Designing a nanobody against a TRAM domain-containing protein

The starting design was a 117-residue nanobody that sat against the strands and adjoining loops of its target, a TRAM domain-containing protein from Haloferacaceae.

Target sequence: MSAPTANKTEAYRRRKKHDARERLQRAAQYNVVIEEEPCESNSGNAKTPIEQVTTFVIPANFSLYRGQSVRVKIVDVGDSHALALAIAVLD

Starting nanobody: QVQLVESGGGLVQPGGSLRLSCAASRSVSSFLYAGWYRQAPGKERESVASHLRNGGAYYADSVKGRFTISRDNAKNTVYLQMNSLKPEDTAVYYCTTITLEDVDDSWGQGTQVTVSS

Backbone model:
């Protein structure tokens, strides 16, 4: 039985307000799979979730495409999104 | 290494405006990312505004509509225009950048902004 559900709504509200900052830290690195390749609507950035946070991936000198495995470094964490920099292509 | 120097902080009344400047030792047009962070006493450093090379700008919810980040390539400077300032905006403000040549962050020393009546 889910005994601690009484606090779930309050925790959810607090998490929505601070979600990205608590799930991601600047300078942390992740291996990710690109979900959206760079496009003009993302200012030339790719896009993929990291720890359930919408993350825009700055391609730097790499050609990024959907399905590609990439190592990224978090460079900025906003309220509900993050920015990351591609630092290596893994495949 | 990129050297960054912030300036433009000071004491201002609520509702006032300030423009922070971040002078860079390298061309700001080469920055993949430029950002402003702030840290109030007893709090963690938090993202305020960021500007990507291709023109995307992102803001903390608490400053949207009041703050604007920009670059001036001719003056080799990144700006943060702060309008409608509130006591809650009181903090040391830092600029940071990442370039194509050096993927490690560069940080300035910070400039104090105090909003008080």
């Amino acid at each position: 039985m889910s005994a601690p559900t009484a606090n779930k709504t309050e925790a959810y509200r607090r998490r929505k307000k601070h979600d990205a900052r608590e799930r991601l830290q600047r300078a942390a690195q992740y291996n990710v799979v690109i979900e959206e390749e760079p496009c003009e609507s993302n200012s030339g950035n790719a896009k993929t979730p990291i720890e359930q946070v919408t993350t825009f991936v700055i391609p730097a000198n790499f050609s990024l495409y959907r399905g590609q495995s990439v190592r990224v470094k978090i460079v900025d964490v906003g309220d509900s999104h993050a920015l990351a920099l591609a630092i290596a292509v893994l495949d | 290494q990129v050297q960054l120097v912030e300036s433009g902080g000071g004491l201002v009344q609520p509702g006032g405006s300030l423009r922070l400047s971040c002078a860079a030792s390298r061309s700001v047009s080469s920055f993949l990312y430029a950002g402003w962070y702030r840290q109030a006493p007893g709090k963690e450093r938090e993202s305020v505004a960021s500007h990507l090379r291709n023109g995307g700008a992102y803001y903390a919810d608490s400053v949207k509509g009041r703050f604007t980040i920009s670059r001036d390539n001719a003056k080799n400077t990144v700006y943060l225009q702060m309008n409608s300032l509130k006591p809650e905006d009181t903090a040391v403000y830092y600029c940071t950048t990442i370039t194509l040549e050096d993927v490690d962050d560069s940080w300035g020393q910070g400039t104090q902004v105090t909003v008080s009546s």

Every structure and binding outcome here was computed, and none was measured. Numbering runs sequentially along each chain, without an antibody scheme.

The nanobody's CDR1 and CDR2 covered a hydrophobic patch including target F56, I58, V75, L83 and L85. Its Y37, S47 and S50 hydrogen-bonded to target D76, while CDR3 reached target R26 and K73.

The first candidate made two substitutions in CDR3, L100->F and V103->T. L100 had rested on target A60, while V103 touched target L85 and bonded through its backbone to K73. The target was predicted to find this an unchanged partner. T103 kept the backbone bond and F100 had no lasting contact, suggesting that the A60 contact mattered little.

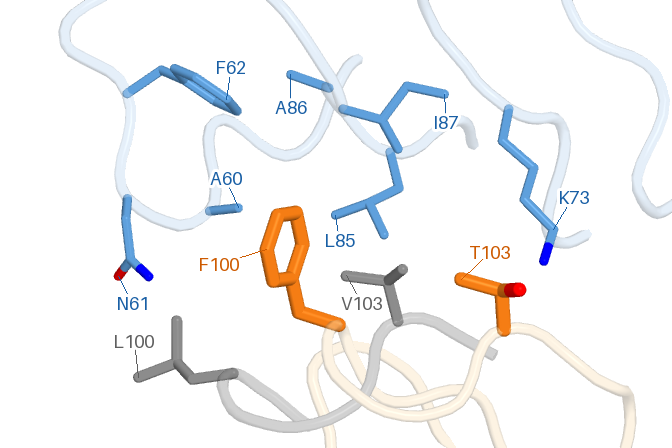
L100->F and V103->T near target A60, K73 and L85, with old side chains gray, new ones orange and target residues blue. Here and below, any dashes link polar atoms that lie close in one sampled model; some don't hold up in repeat predictions, and the text doesn't count them.

Next came T96->R and D105->H, replacing a hydrogen bond and a salt bridge to target R26. Predicted binding was greatly weakened, and no reliable pose emerged. Removing an acid and adding a positive charge beside an arginine plausibly turned attraction into repulsion.

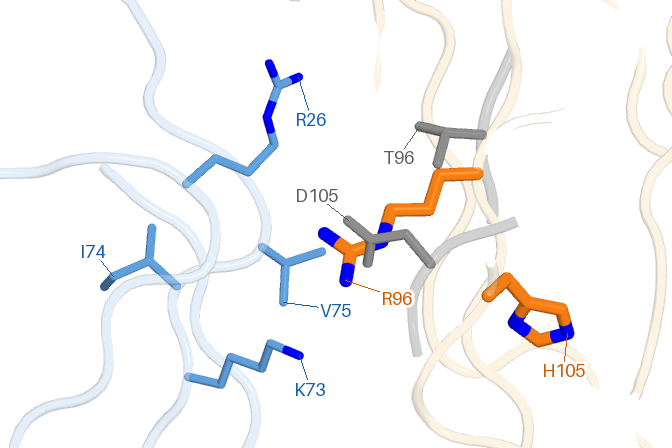
T96->R and D105->H near target R26 and K73.

Y58->F changed a CDR2 ring lying on target F56, H81 and L83, while L100->A shortened the side chain on target A60. This candidate roughly tied with the start on predicted affinity. F58 kept the tyrosine's contacts, so the hydroxyl seemed dispensable, and A100 only grazed target N61.

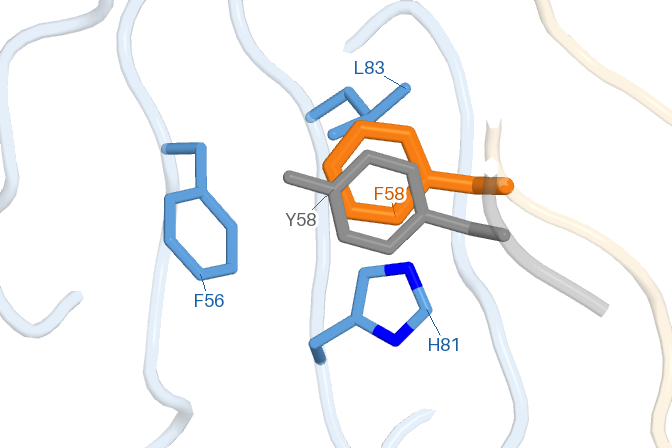
Y58->F beside target F56, H81 and L83.

L52->E and T96->W replaced the leucine on target I58 and L83 and the threonine bonded to target R26. The prediction placed this far below the start, with no dependable pose. A charge on the hydrophobic patch or a bulky ring beside R26 could each be responsible.

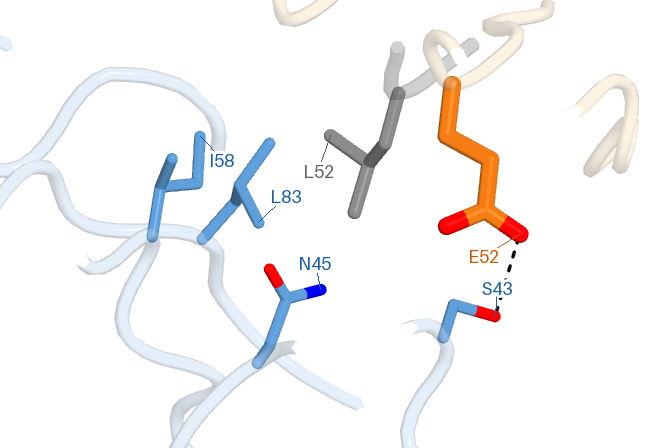
L52->E near target I58 and L83.

T96->I and D105->N again changed partners of target R26. For predicted binding, the pair was very harmful, and the pose was uncertain. Although similar in size to the originals, these residues lacked the hydroxyl and the negative charge that probably held the arginine.

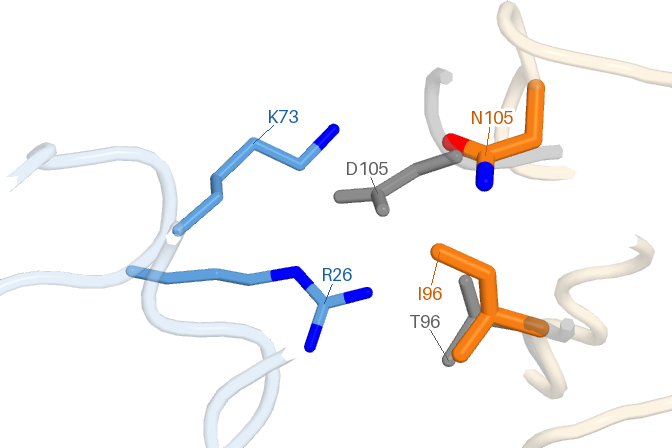
T96->I and D105->N laid onto the earlier pose near target R26 and K73.

In CDR2, L52->V shortened the side chain on target I58 and L83, and G55->R replaced a glycine grazing target S43. Predicted affinity declined, with no trustworthy pose. Valine may have fallen short of the patch, or arginine may have crowded the loop.

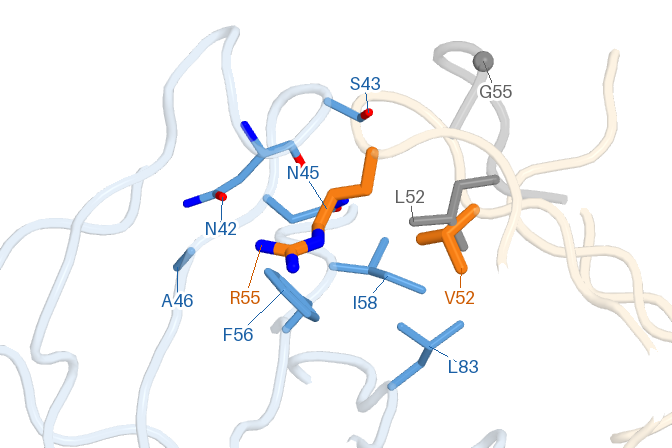
L52->V and G55->R laid onto the earlier pose near target S43, I58 and L83.

L52->M and Y58->D altered the CDR2 residues covering target F56, I58, H81 and L83. The target was expected to find this a looser partner, and the nanobody could not be placed reliably. Aspartate would cover hydrophobic surface poorly, though methionine may have shared the blame.

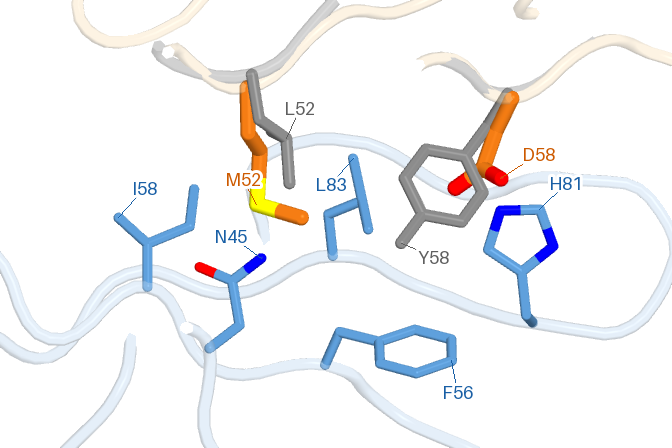
L52->M and Y58->D laid onto the earlier pose near target F56, I58 and L83.

Y58->F, at the ring on target F56, H81 and L83, was then paired with V103->S, at the valine touching target K73 and L85. Predicted binding improved, making this the best design so far. F58 kept its contacts, S103 kept the backbone bond to K73, and nanobody R53 gained a hydrogen bond to the backbone of target A60. A small polar residue may suit position 103, but neither substitution was tested alone.

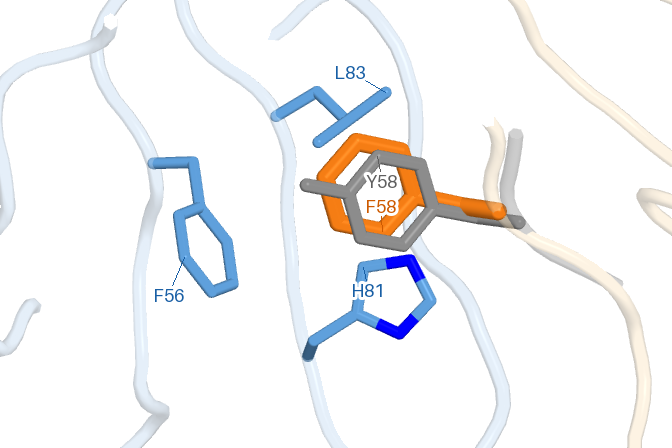
Y58->F against target F56, H81 and L83.

On that background, S50->H replaced a hydrogen-bond partner of target D76, and F58->S removed the ring from target F56, H81 and L83. The candidate lost on predicted affinity. H50 merely brushed L83, S58 made no consistent contact, and the pose shifted, with more of CDR3 meeting target K73. CDR2 had apparently lost part of its anchorage.

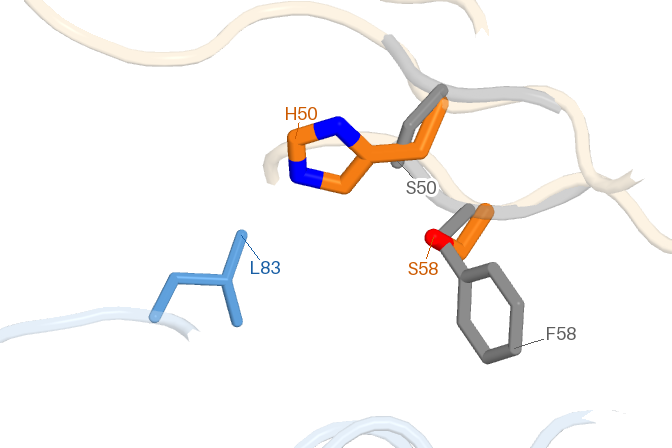
S50->H and F58->S near target L83, with the old binder laid onto the new pose.

Y33->H changed the CDR1 tyrosine that lay across target V75, D76 and L83 and hydrogen-bonded to D76. With it came F58->L, at the ring on target F56. The prediction put this far below the best design so far, without a credible pose. Both replacements were smaller and perhaps left the patch poorly covered.

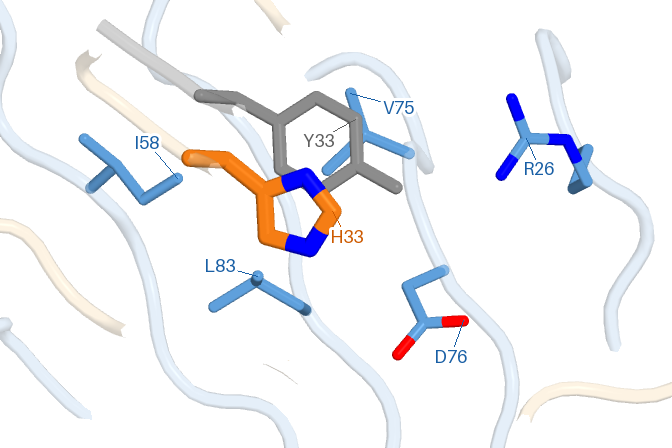
Y33->H near target V75, D76 and L83.

G55->T and L100->T changed residues that only brushed the target, the first at S43 and N45, the second at N61. The pair proved very harmful to predicted binding. T55 pressed against target S43, while nanobody Y33 lost target L83 and R53 lost its bond to target A60. A branched residue replacing glycine may have distorted CDR2.

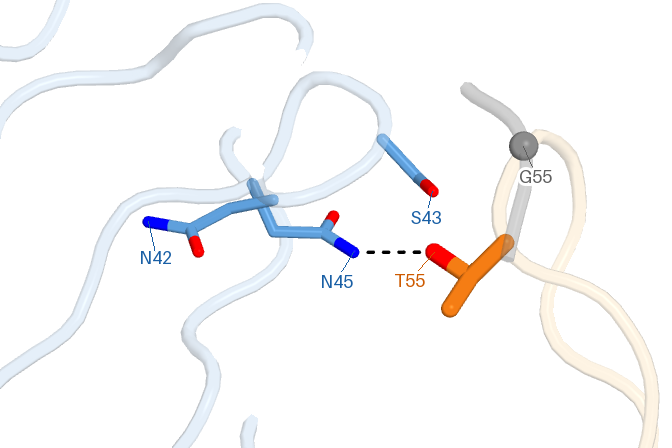
G55->T beside target N42, S43 and N45.

I98->V, made alone, trimmed a CDR3 side chain resting on target V75. Predicted affinity improved, and this became the best design so far. V98 still touched V75, and nanobody E46 gained a salt bridge to target R21, although the R53 bond to target A60 disappeared. One carbon fewer may have let the nanobody settle more comfortably.

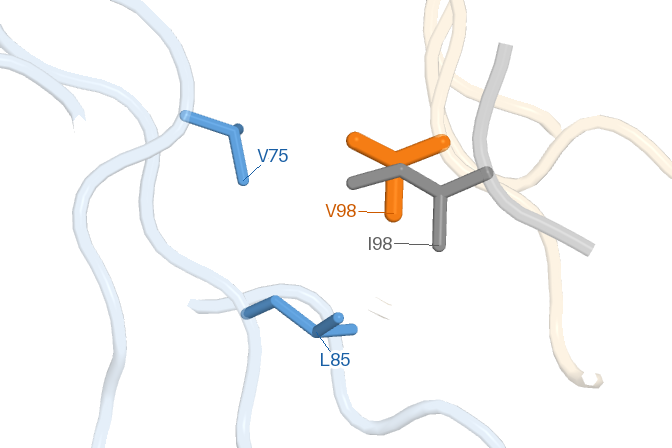
I98->V beside target V75 and L85.

S50->V replaced a serine now only lightly touching target D76 and L83, and L100->Y enlarged the side chain on target A60. The target was predicted to find this a much looser partner. V50 leaned on D76 and L83, and Y100 hydrogen-bonded to target N61, but nanobody Y33 and L52 lost L83. The new contacts probably came at the expense of better ones.

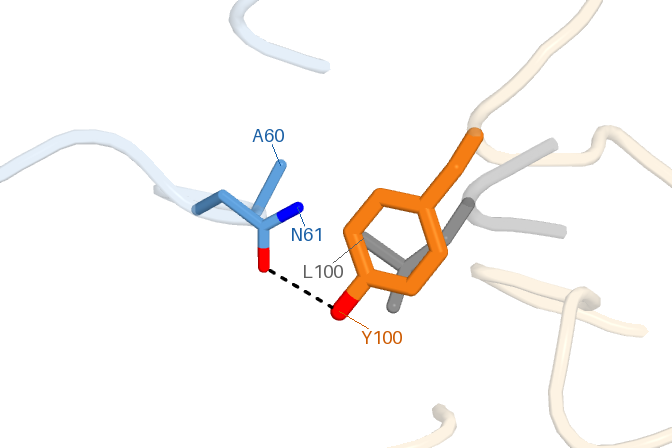
L100->Y near target A60 and N61.

L32->V shortened the CDR1 residue on target A60 and L85, and G56->A added a methyl where the nanobody skimmed target S43. Predicted binding improved, and both were carried forward. V32 kept L85, while A56 still only skimmed S43. Nanobody Y37, S50 and N54 gained hydrogen bonds to the target's V77 backbone, D76 and S43 backbone respectively, though Y37 lost target R26 and CDR2 lost some packing. This suggested a subtle reseating, attributable to neither substitution individually.

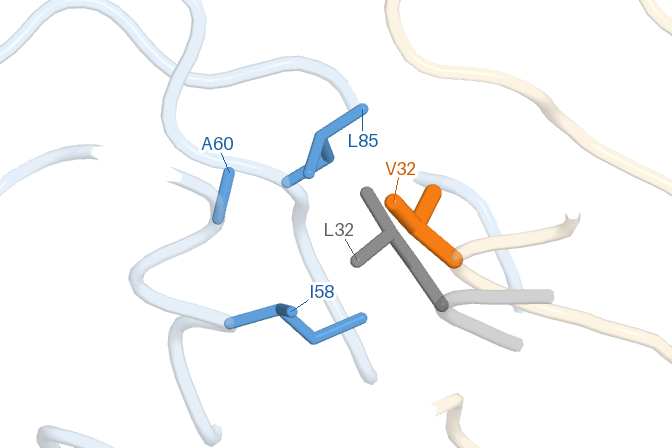
L32->V near target I58, A60 and L85.

S50->T and V98->I each added a carbon, at the serine bonded to target D76 and the valine on target V75. Against the best design so far, the candidate lost heavily on predicted affinity. T50 kept its bond and touched target L83, and I98 reached target L85, but nanobody Y33 lost L83 and Y37 lost its bond to target V77. Crowding seemed likely, consistent with the earlier gain from trimming position 98.

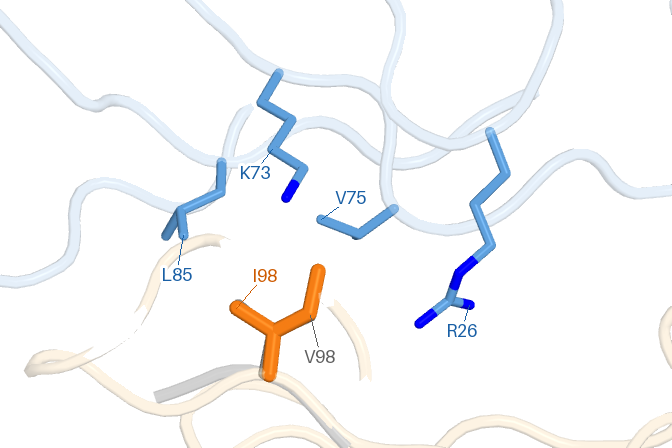
V98->I beside target V75 and L85.

F58->W and D105->W put tryptophans in place of the ring on target F56 and L83 and the acid paired with target R26. The prediction fell far below the best design so far and gave no secure pose. Excess bulk, the missing charge or both could explain it.

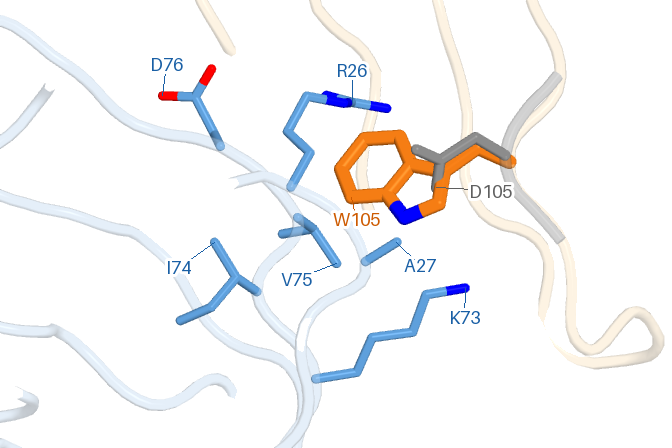
D105->W laid onto the earlier pose near target R26, K73 and V75.

Y33->Q and T96->Y changed two residues hydrogen-bonded to target R26, with Y33 also bonding to target D76 and covering V75 and L83. The pair was harmful to predicted binding. Q33 retained only V75, and Y96 lay against R26 without a hydrogen bond. Simple contact apparently could not replace the polar network.

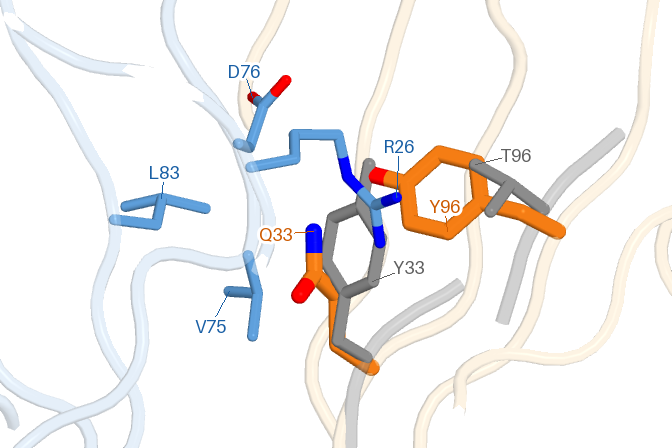
Y33->Q and T96->Y near target R26, V75, D76 and L83.

Y33->F removed the hydroxyl bonded to target R26 and D76, and D105->Q neutralized the acid paired with R26. Predicted affinity declined. F33 kept the tyrosine's packing and Q105 bonded to the backbone of target V75, but nanobody T96 also lost its bond to R26. Stripping that arginine of polar partners was the likely cost.

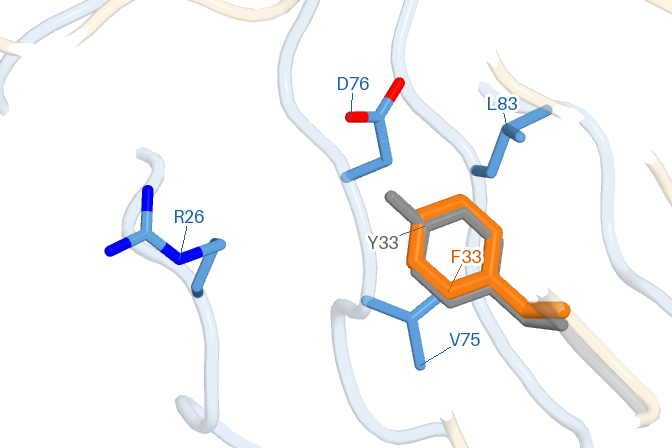
Y33->F beside target R26, V75, D76 and L83.

The best design overall carried L32->V, G56->A, Y58->F, I98->V and V103->S. Its predicted binding was far better than the start's, with moderate confidence in the modelled interface.

Final nanobody: QVQLVESGGGLVQPGGSLRLSCAASRSVSSFVYAGWYRQAPGKERESVASHLRNGAAFYADSVKGRFTISRDNAKNTVYLQMNSLKPEDTAVYYCTTVTLEDSDDSWGQGTQVTVSS

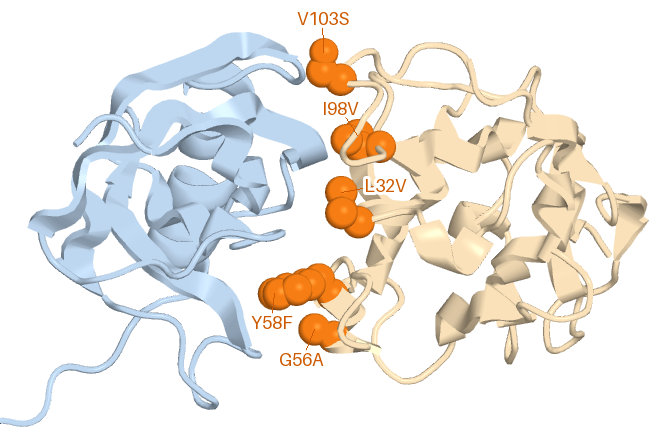
The final complex, with the target pale blue, the nanobody pale orange and side chains that differ from the start as orange spheres.

For this target, the predictions favor a nanobody that surrounds target R26 with a hydroxyl at position 96, an acid at 105 and tyrosine at 33, and that offers target D76 hydrogen bonds from Y33, Y37, S47 and S50. They favor modestly sized hydrophobic cover: phenylalanine or tyrosine at 58 on target F56 and L83, leucine at 52 on target I58, and valines at 32 and 98 on target L85 and V75. Position 103 holds target K73 through its backbone, so a small side chain suffices, while 100 appears to contribute little.

Most of these preferences are inferred from paired substitutions. With that caution, the predictions argue against removing the polar partners of target R26, putting acids on the hydrophobic patch, or enlarging nanobody positions 50, 55 and 98.